The target was a bacterial (3R)-hydroxymyristoyl-[ACP] dehydratase, an enzyme of fatty acid synthesis. Its binding site consisted of a helix, a neighbouring strand with backbone groups available for hydrogen bonding, and the loops flanking that strand.

Target sequence: MILFDFIINNEHPSLSGHFPDNPIVPGAIIVEKVIQGLSELETPKEVITLIAIKFIKPILPNQKVAVLCKNISPTLLSFECSVDGKVSVLGRLSIK

Starting minibinder, 64 residues: MKRKRLIDRKESPLPKKGEIREIIEELKKSPHFVYGVEVIVKIKKEGNKRFIVIEYYLEEDENQ

The predicted pose of the binder on its target:
Amino acid sequence: MILFDFIINNEHPSLSGHFPDNPIVPGAIIVEKVIQGLSELETPKEVITLIAIKFIKPILPNQKVAVLCKNISPTLLSFECSVDGKVSVLGRLSIK
Amino acid sequence: MKRKRLIDRKESPLPKKGEIREIIEELKKSPHFVYGVEVIVKIKKEGNKRFIVIEYYLEEDENQ
């Protein structure tokens, strides 16, 4: 099991162009943070590609996002992004 | 009743290196990469060439 977290502050450059009155963290940023977190582990995991992603609930700026990853196989990783113990994003990645 | 409806499909050539970077850049451009959307990424091969296919699905029931 792999566990880490991240926060997107409300001044992140990629927040422009969405619903400006209700800023929501774009899904691409969530994917980037998951990949970055995996690369920063003590035993880094290199992501090759994204296989699937489902956005269940909005993630807002300044929320602490907990990421839980599990190996499905030696080259497949599932991930969950949760806020306040509730799942907001699910996906699958391939790794080296 | 909940069903998935394909709302967009993109196909582009896939260079040997940088697969995840290319996917992220395509996702940033899409107006469909929003909440309530499931994204499926496929690798398609034609001969010795590879293509990335990104499909966007929307559930017909409200997800918010």

In the starting complex, the binder's first helix laid I20, I23 and I24 against a largely hydrophobic surface that included target V31, I35 and L50, while binder K28 formed a salt bridge with target E32. The binder's second strand, from G36 to V41, paired with the backbone of target I51, I53 and F55. Each step mutated the current lead, the best design up to that point, and was compared with it. All structures, and all gains, losses and ties in binding, were computed rather than measured.

In step 1, the predicted affinity of the I52E variant came out even with that of the starting design. Binder I52, on the third strand, had only grazed target T49, and glutamate made no lasting contact. This peripheral position apparently tolerated a charge, and the starting design remained the current lead.

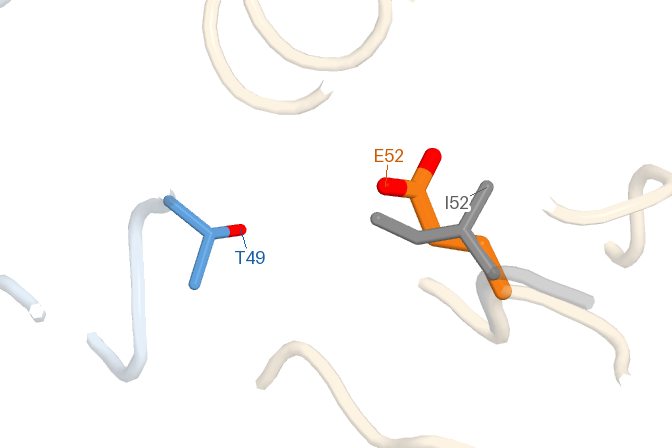
Binder mutation I52E with target T49, showing the old side chain in gray, the new one in orange and the target in blue. Dashes in these pictures mark polar contacts in a single prediction; only those that persist from model to model count as bonds in the text.

With I24V in step 2, the binder was predicted to hold the target just as tightly. In the first helix, isoleucine had rested against target V31, E32 and I35, whereas the shorter valine retained only E32. The lost hydrophobic contacts carried no evident cost, but the mutation was not adopted.

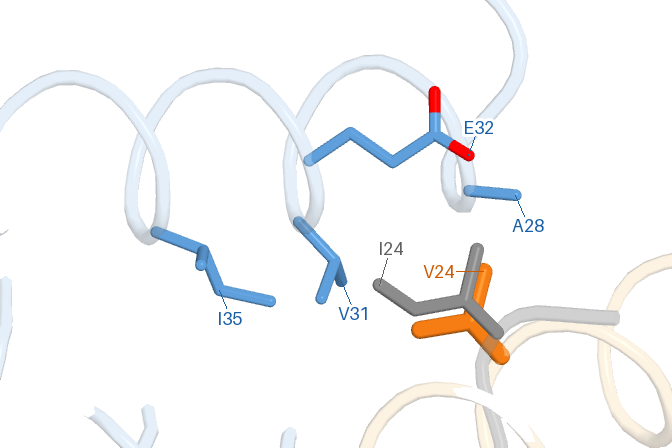
Binder mutation I24V with target A28, V31, E32 and I35.

Under V39L/I52Y in step 3, computed affinity held steady, and the current lead was unchanged. On the second strand, leucine preserved both the backbone hydrogen bond and the packing that valine had made with target I53. Tyrosine at binder position 52, like glutamate before it, found no stable partner.

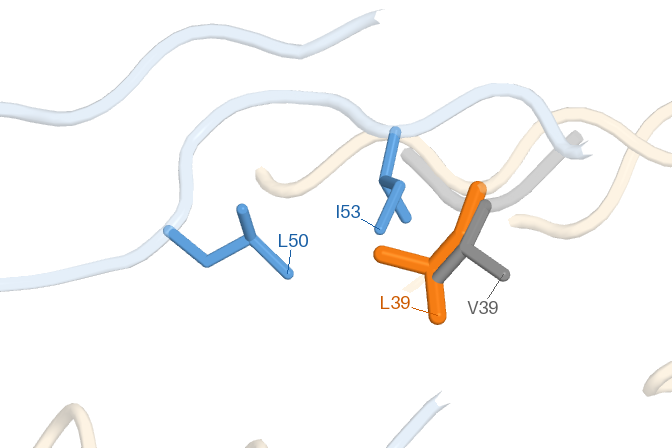
Binder mutation V39L with target L50 and I53.

In step 4, Y35P was beneficial for predicted binding and was carried forward. At the start of the second strand, proline lay against target K57 and P58, as tyrosine had, and elsewhere binder E19 gained a hydrogen bond to target T49. Because proline restricts backbone rotation, it may have steadied the entry to the paired strand without needing new partners.

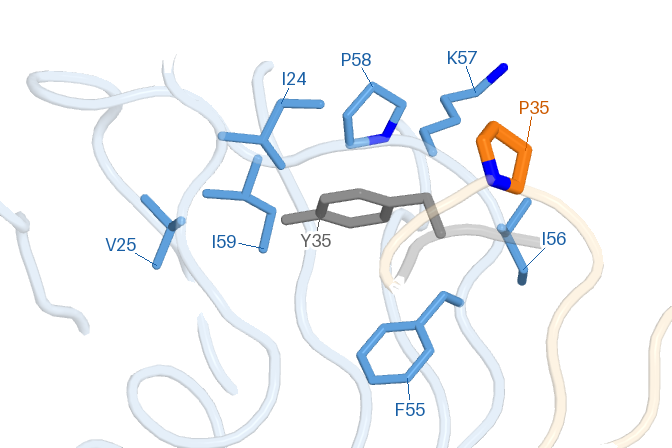
Binder mutation Y35P with target I24, V25 and F55 through I59.

In step 5, the modelled affinity of the I23N/G36Y variant fell behind that of the current lead. In the first helix, isoleucine had packed against target L50, but the polar asparagine only brushed T49 and L50. Tyrosine kept glycine's backbone bond to target F55 and added contacts with I56 and P58. Binder F33 also reached target V31 and I53, while binder E19 lost its hold on target T49 and binder I20 parted from target I35. Loosening of the helix could explain the decline, although neither mutation was tested alone.

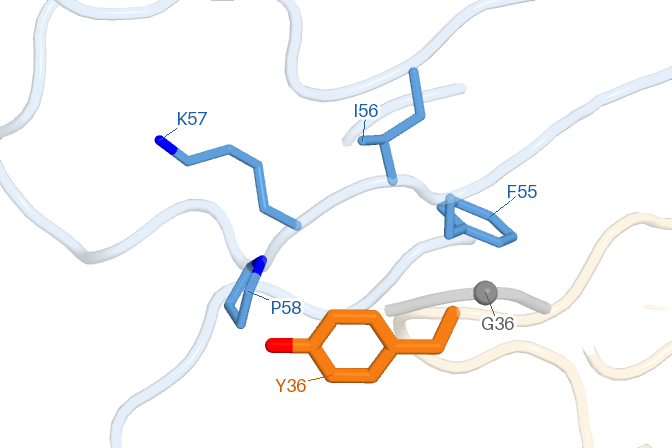
Binder mutation G36Y with target F55, I56, K57 and P58.

With F33V in step 6, the binder was predicted to bind far more tightly, and this variant became the current lead. In the loop preceding the second strand, phenylalanine had contacted target P26, G27 and F55; valine kept G27 and F55. No added contact accounted for so large a gain. Possibly the smaller side chain fitted more comfortably between the target's helix and strand.

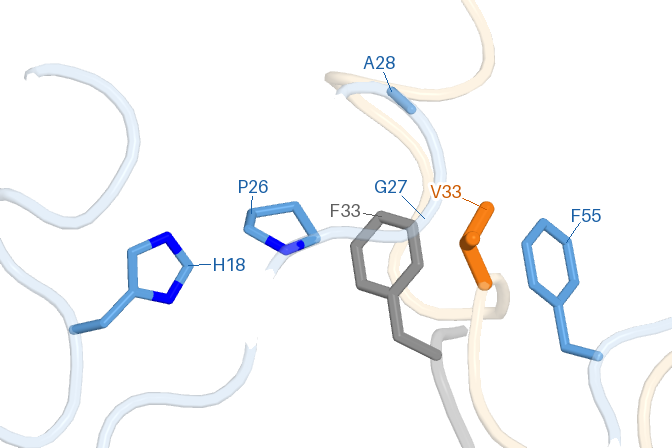
Binder mutation F33V with target H18, P26, G27, A28 and F55.

Under S12I in step 7, predicted affinity stayed level, and the mutation was set aside. Neither serine nor isoleucine at this first-strand position engaged the target consistently, so the added hydrophobic surface contributed no packing to the interface.

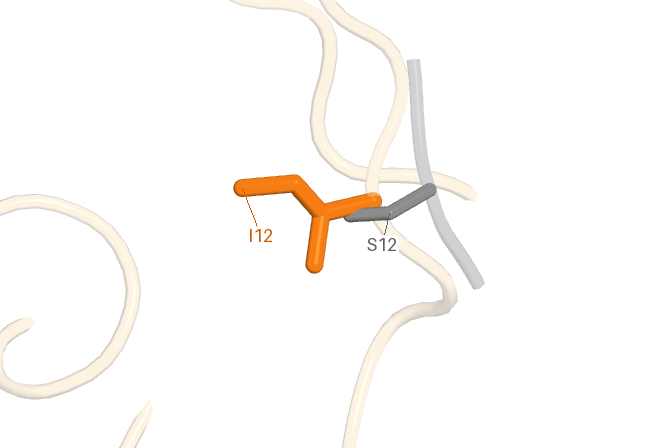
Binder mutation S12I, with no target residue near enough to be drawn.

In step 8, E38Y was harmful to computed binding. Glutamate, midway along the second strand, had lain against target K54, and tyrosine extended this contact to A52 and I53. The ring may have crowded the paired strands, or suited the neighbouring lysine less well. A broader contact surface did not in itself make a better design.

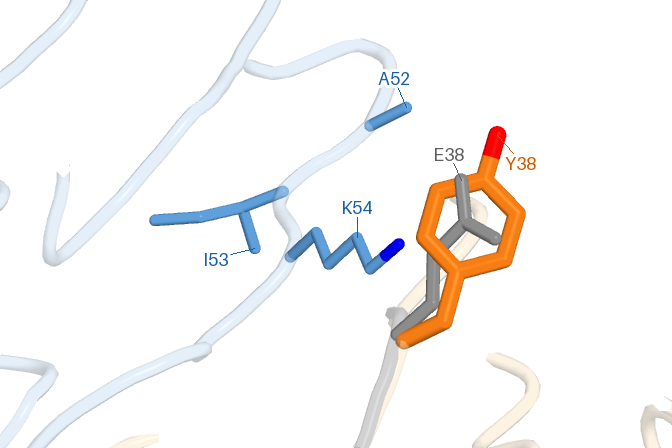
Binder mutation E38Y with target A52, I53 and K54.

In step 9, the V33P variant trailed the current lead in predicted affinity. Proline in the binder's loop kept the contact with target F55 but lost G27, and the binder shifted on the target. Binder G36 and V37 gave up their backbone bonds to target F55, which instead bonded to and packed against binder V39. Binder P35 also left target K57, while binder E38 met target I56. Proline's constrained backbone probably disturbed the alignment of the strands, suggesting that small size alone was insufficient here.

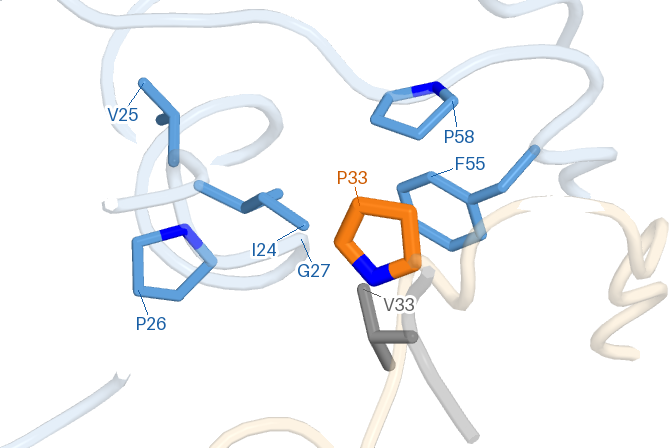
Binder mutation V33P, with the earlier binder superimposed on the new pose, beside target I24 through G27, F55 and P58.

With K28R/V41M in step 10, the binder was expected to bind about as tightly, and neither mutation was retained. Arginine in the first helix reproduced lysine's contact with target A28 and its salt bridge to E32. On the second strand, methionine kept valine's interactions with target L50 and I51 and reached A52 and I53 as well. Nearby, binder V39 exchanged packing on target I53 for F55, and binder I40 settled against target A52, but binder I20 lost its backbone bond to target I48. These gains and losses may have cancelled.

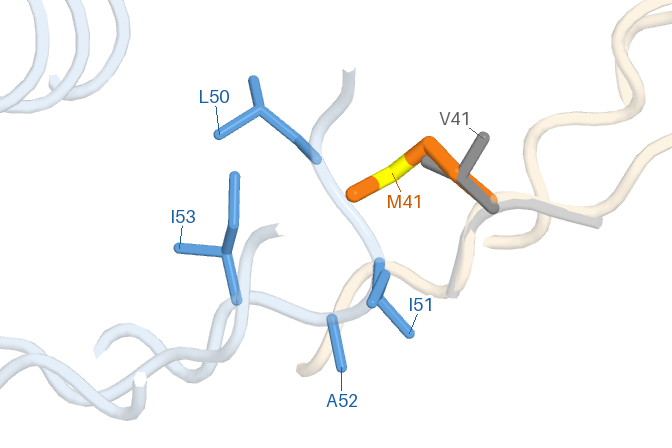
Binder mutation V41M with target L50, I51, A52 and I53.

Under V37I in step 11, modelled affinity was essentially unchanged, and valine stayed. Both residues bound target F55 through the backbone of the second strand, an interaction to which an extra side-chain carbon had little to add.

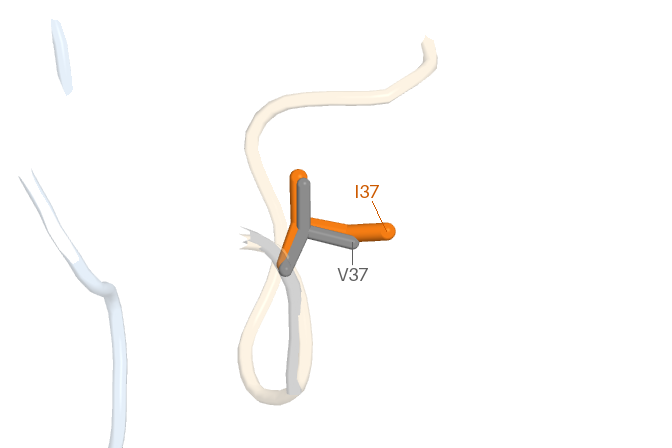
Binder mutation V37I, with no target residue within drawing range.

In step 12, K4R/E19S was inconsequential for predicted binding and was not carried forward. Binder position 4, on the first strand, had no persistent target contact with either side chain. In the first helix, serine lost glutamate's packing against target T49 but maintained a hydrogen bond to it, suggesting that a short polar residue could serve.

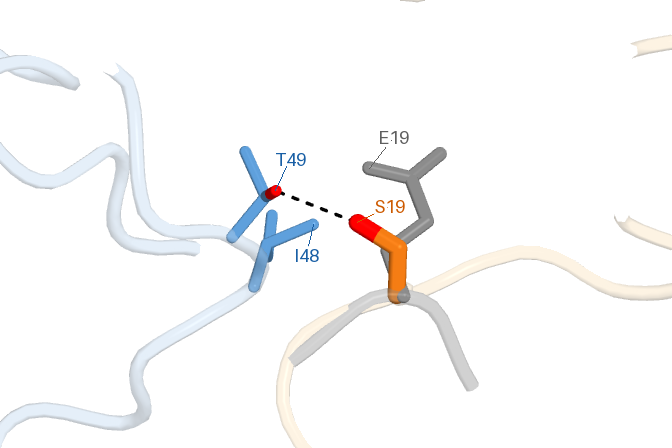
Binder mutation E19S with target I48 and T49.

In step 13, the computed affinity of the E22R/I43R variant came out ahead, and both mutations entered the current lead. Position 22 in the first helix made no stable target contact before or after, and R43 on the second strand only skimmed target I48, where isoleucine had lacked a steady partner. Elsewhere, binder R21 formed a salt bridge with target E32, and binder V41 lost its packing against target I51. Reversing the adjacent charge may have freed R21 to reach the target, but the contributions of the two mutations were not separated.

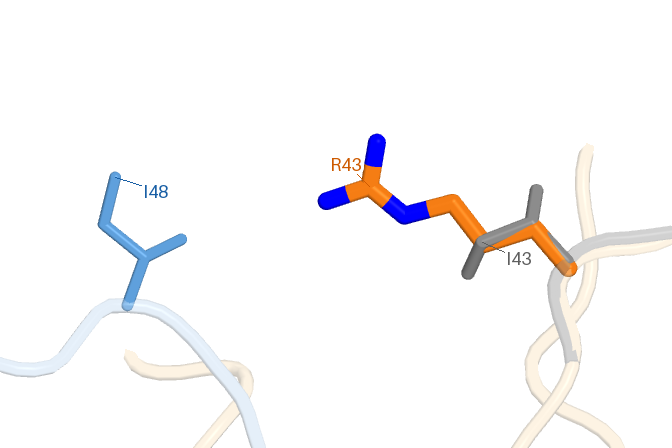
Binder mutation I43R with target I48.

With V37F/I40Y in step 14, the modelled binder held the target no more or less tightly, and the current lead stood. On the second strand, phenylalanine preserved the backbone bond to target F55, and tyrosine packed against target A52, which isoleucine had only grazed. Binder I23 gained contact with target T49, and binder E38 formed a salt bridge with target K54, without evident net benefit.

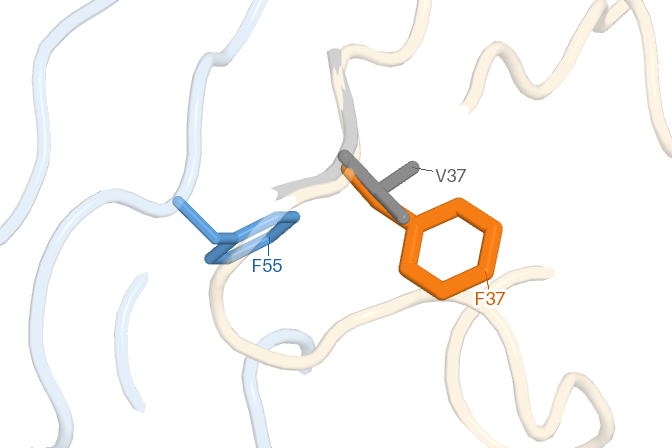
Binder mutation V37F with target F55.

Under P35Y in step 15, predicted affinity went down. The restored tyrosine met target K57 and P58 just as proline did, so the contacts did not explain the difference. The result agreed with step 4, however, and supported the inference that proline helped through its shape or backbone restraint.

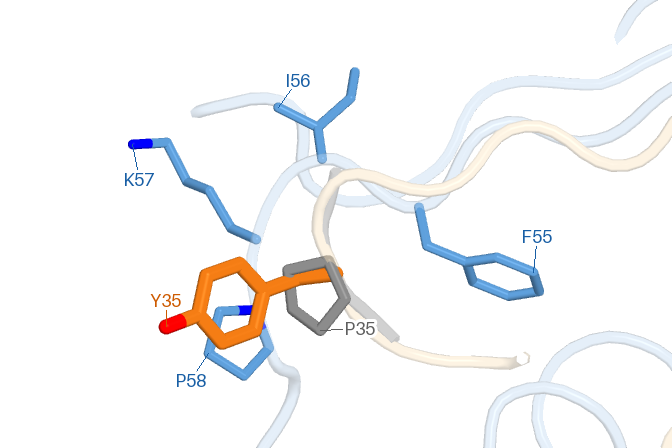
Binder mutation P35Y with target F55, I56, K57 and P58.

In step 16, E38S made little difference to computed binding, and glutamate was kept. Serine still lay against target K54, which suggested that tyrosine had been penalized in step 8 more for its bulk than for removing a charge. The salt bridge between binder R21 and target E32 disappeared without evident cost, casting doubt on it as the sole explanation for step 13.

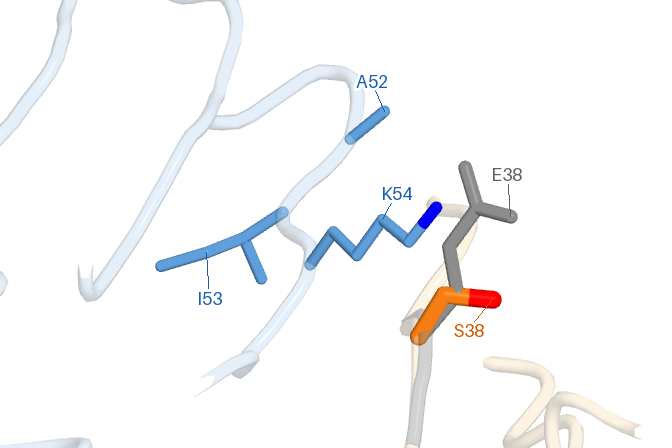
Binder mutation E38S with target A52, I53 and K54.

In step 17, the predicted affinity of the V34W variant came out behind that of the current lead. At the beginning of the second strand, both valine and tryptophan made only glancing contact with target F55, while binder V41 regained packing against target I51. These contacts left the decline unexplained, although the large indole ring may have strained the adjoining binder loop.

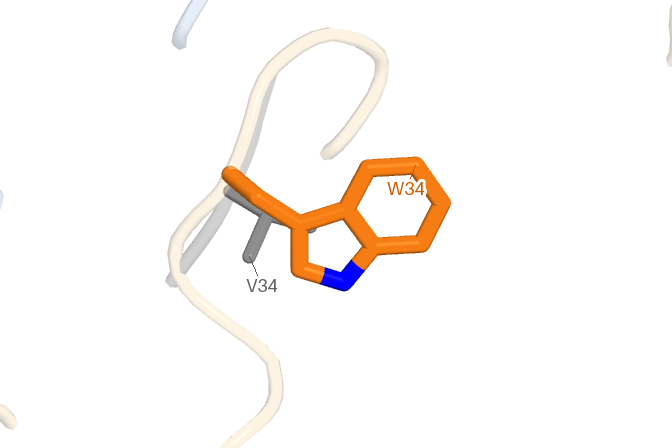
Binder mutation V34W, with no target residue close enough to appear.

The best design overall was the lead established in step 13. It carried E22R/F33V/Y35P/I43R, ranked far above the starting design in predicted binding, and had a confidently modelled interface.

Final sequence: MKRKRLIDRKESPLPKKGEIRRIIEELKKSPHVVPGVEVIVKRKKEGNKRFIVIEYYLEEDENQ

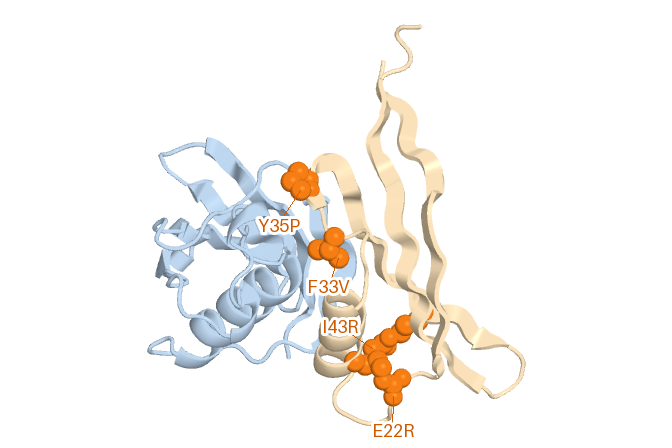
The whole final complex, with the target in pale blue, the binder in pale orange and the side chains that differ from the start as orange spheres.

Taken together, the predictions favored a binder that paired a strand with the target's strand and covered the adjacent hydrophobic surface with a helix. Binder G36, V37, V39 and V41 supplied the backbone bonds to target F55, I53 and I51, and larger hydrophobic side chains at 37, 39 and 41 brought no gain in the variants tested. In the helix, nonpolar I20, I23, I24 and L27 covered target A28, V31, I35 and L50, with valine also acceptable at binder position 24. Around this core lay a hydrogen-bonding residue at binder position 19 for target T49, positive side chains at 21 and 28 for target E32, and acidic binder E59 for target K54.

The clearest predicted preferences were for compact valine at binder position 33, proline at 35, and arginines at 22 and 43 taken as a pair, while either glutamate or serine served at 38. The predictions disfavored phenylalanine or proline at 33, tryptophan at 34, tyrosine at 35 or 38, and the I23N/G36Y combination. Where the binder's loop led into the paired strand, they favored modest side chains and undisturbed backbone pairing over added aromatic bulk.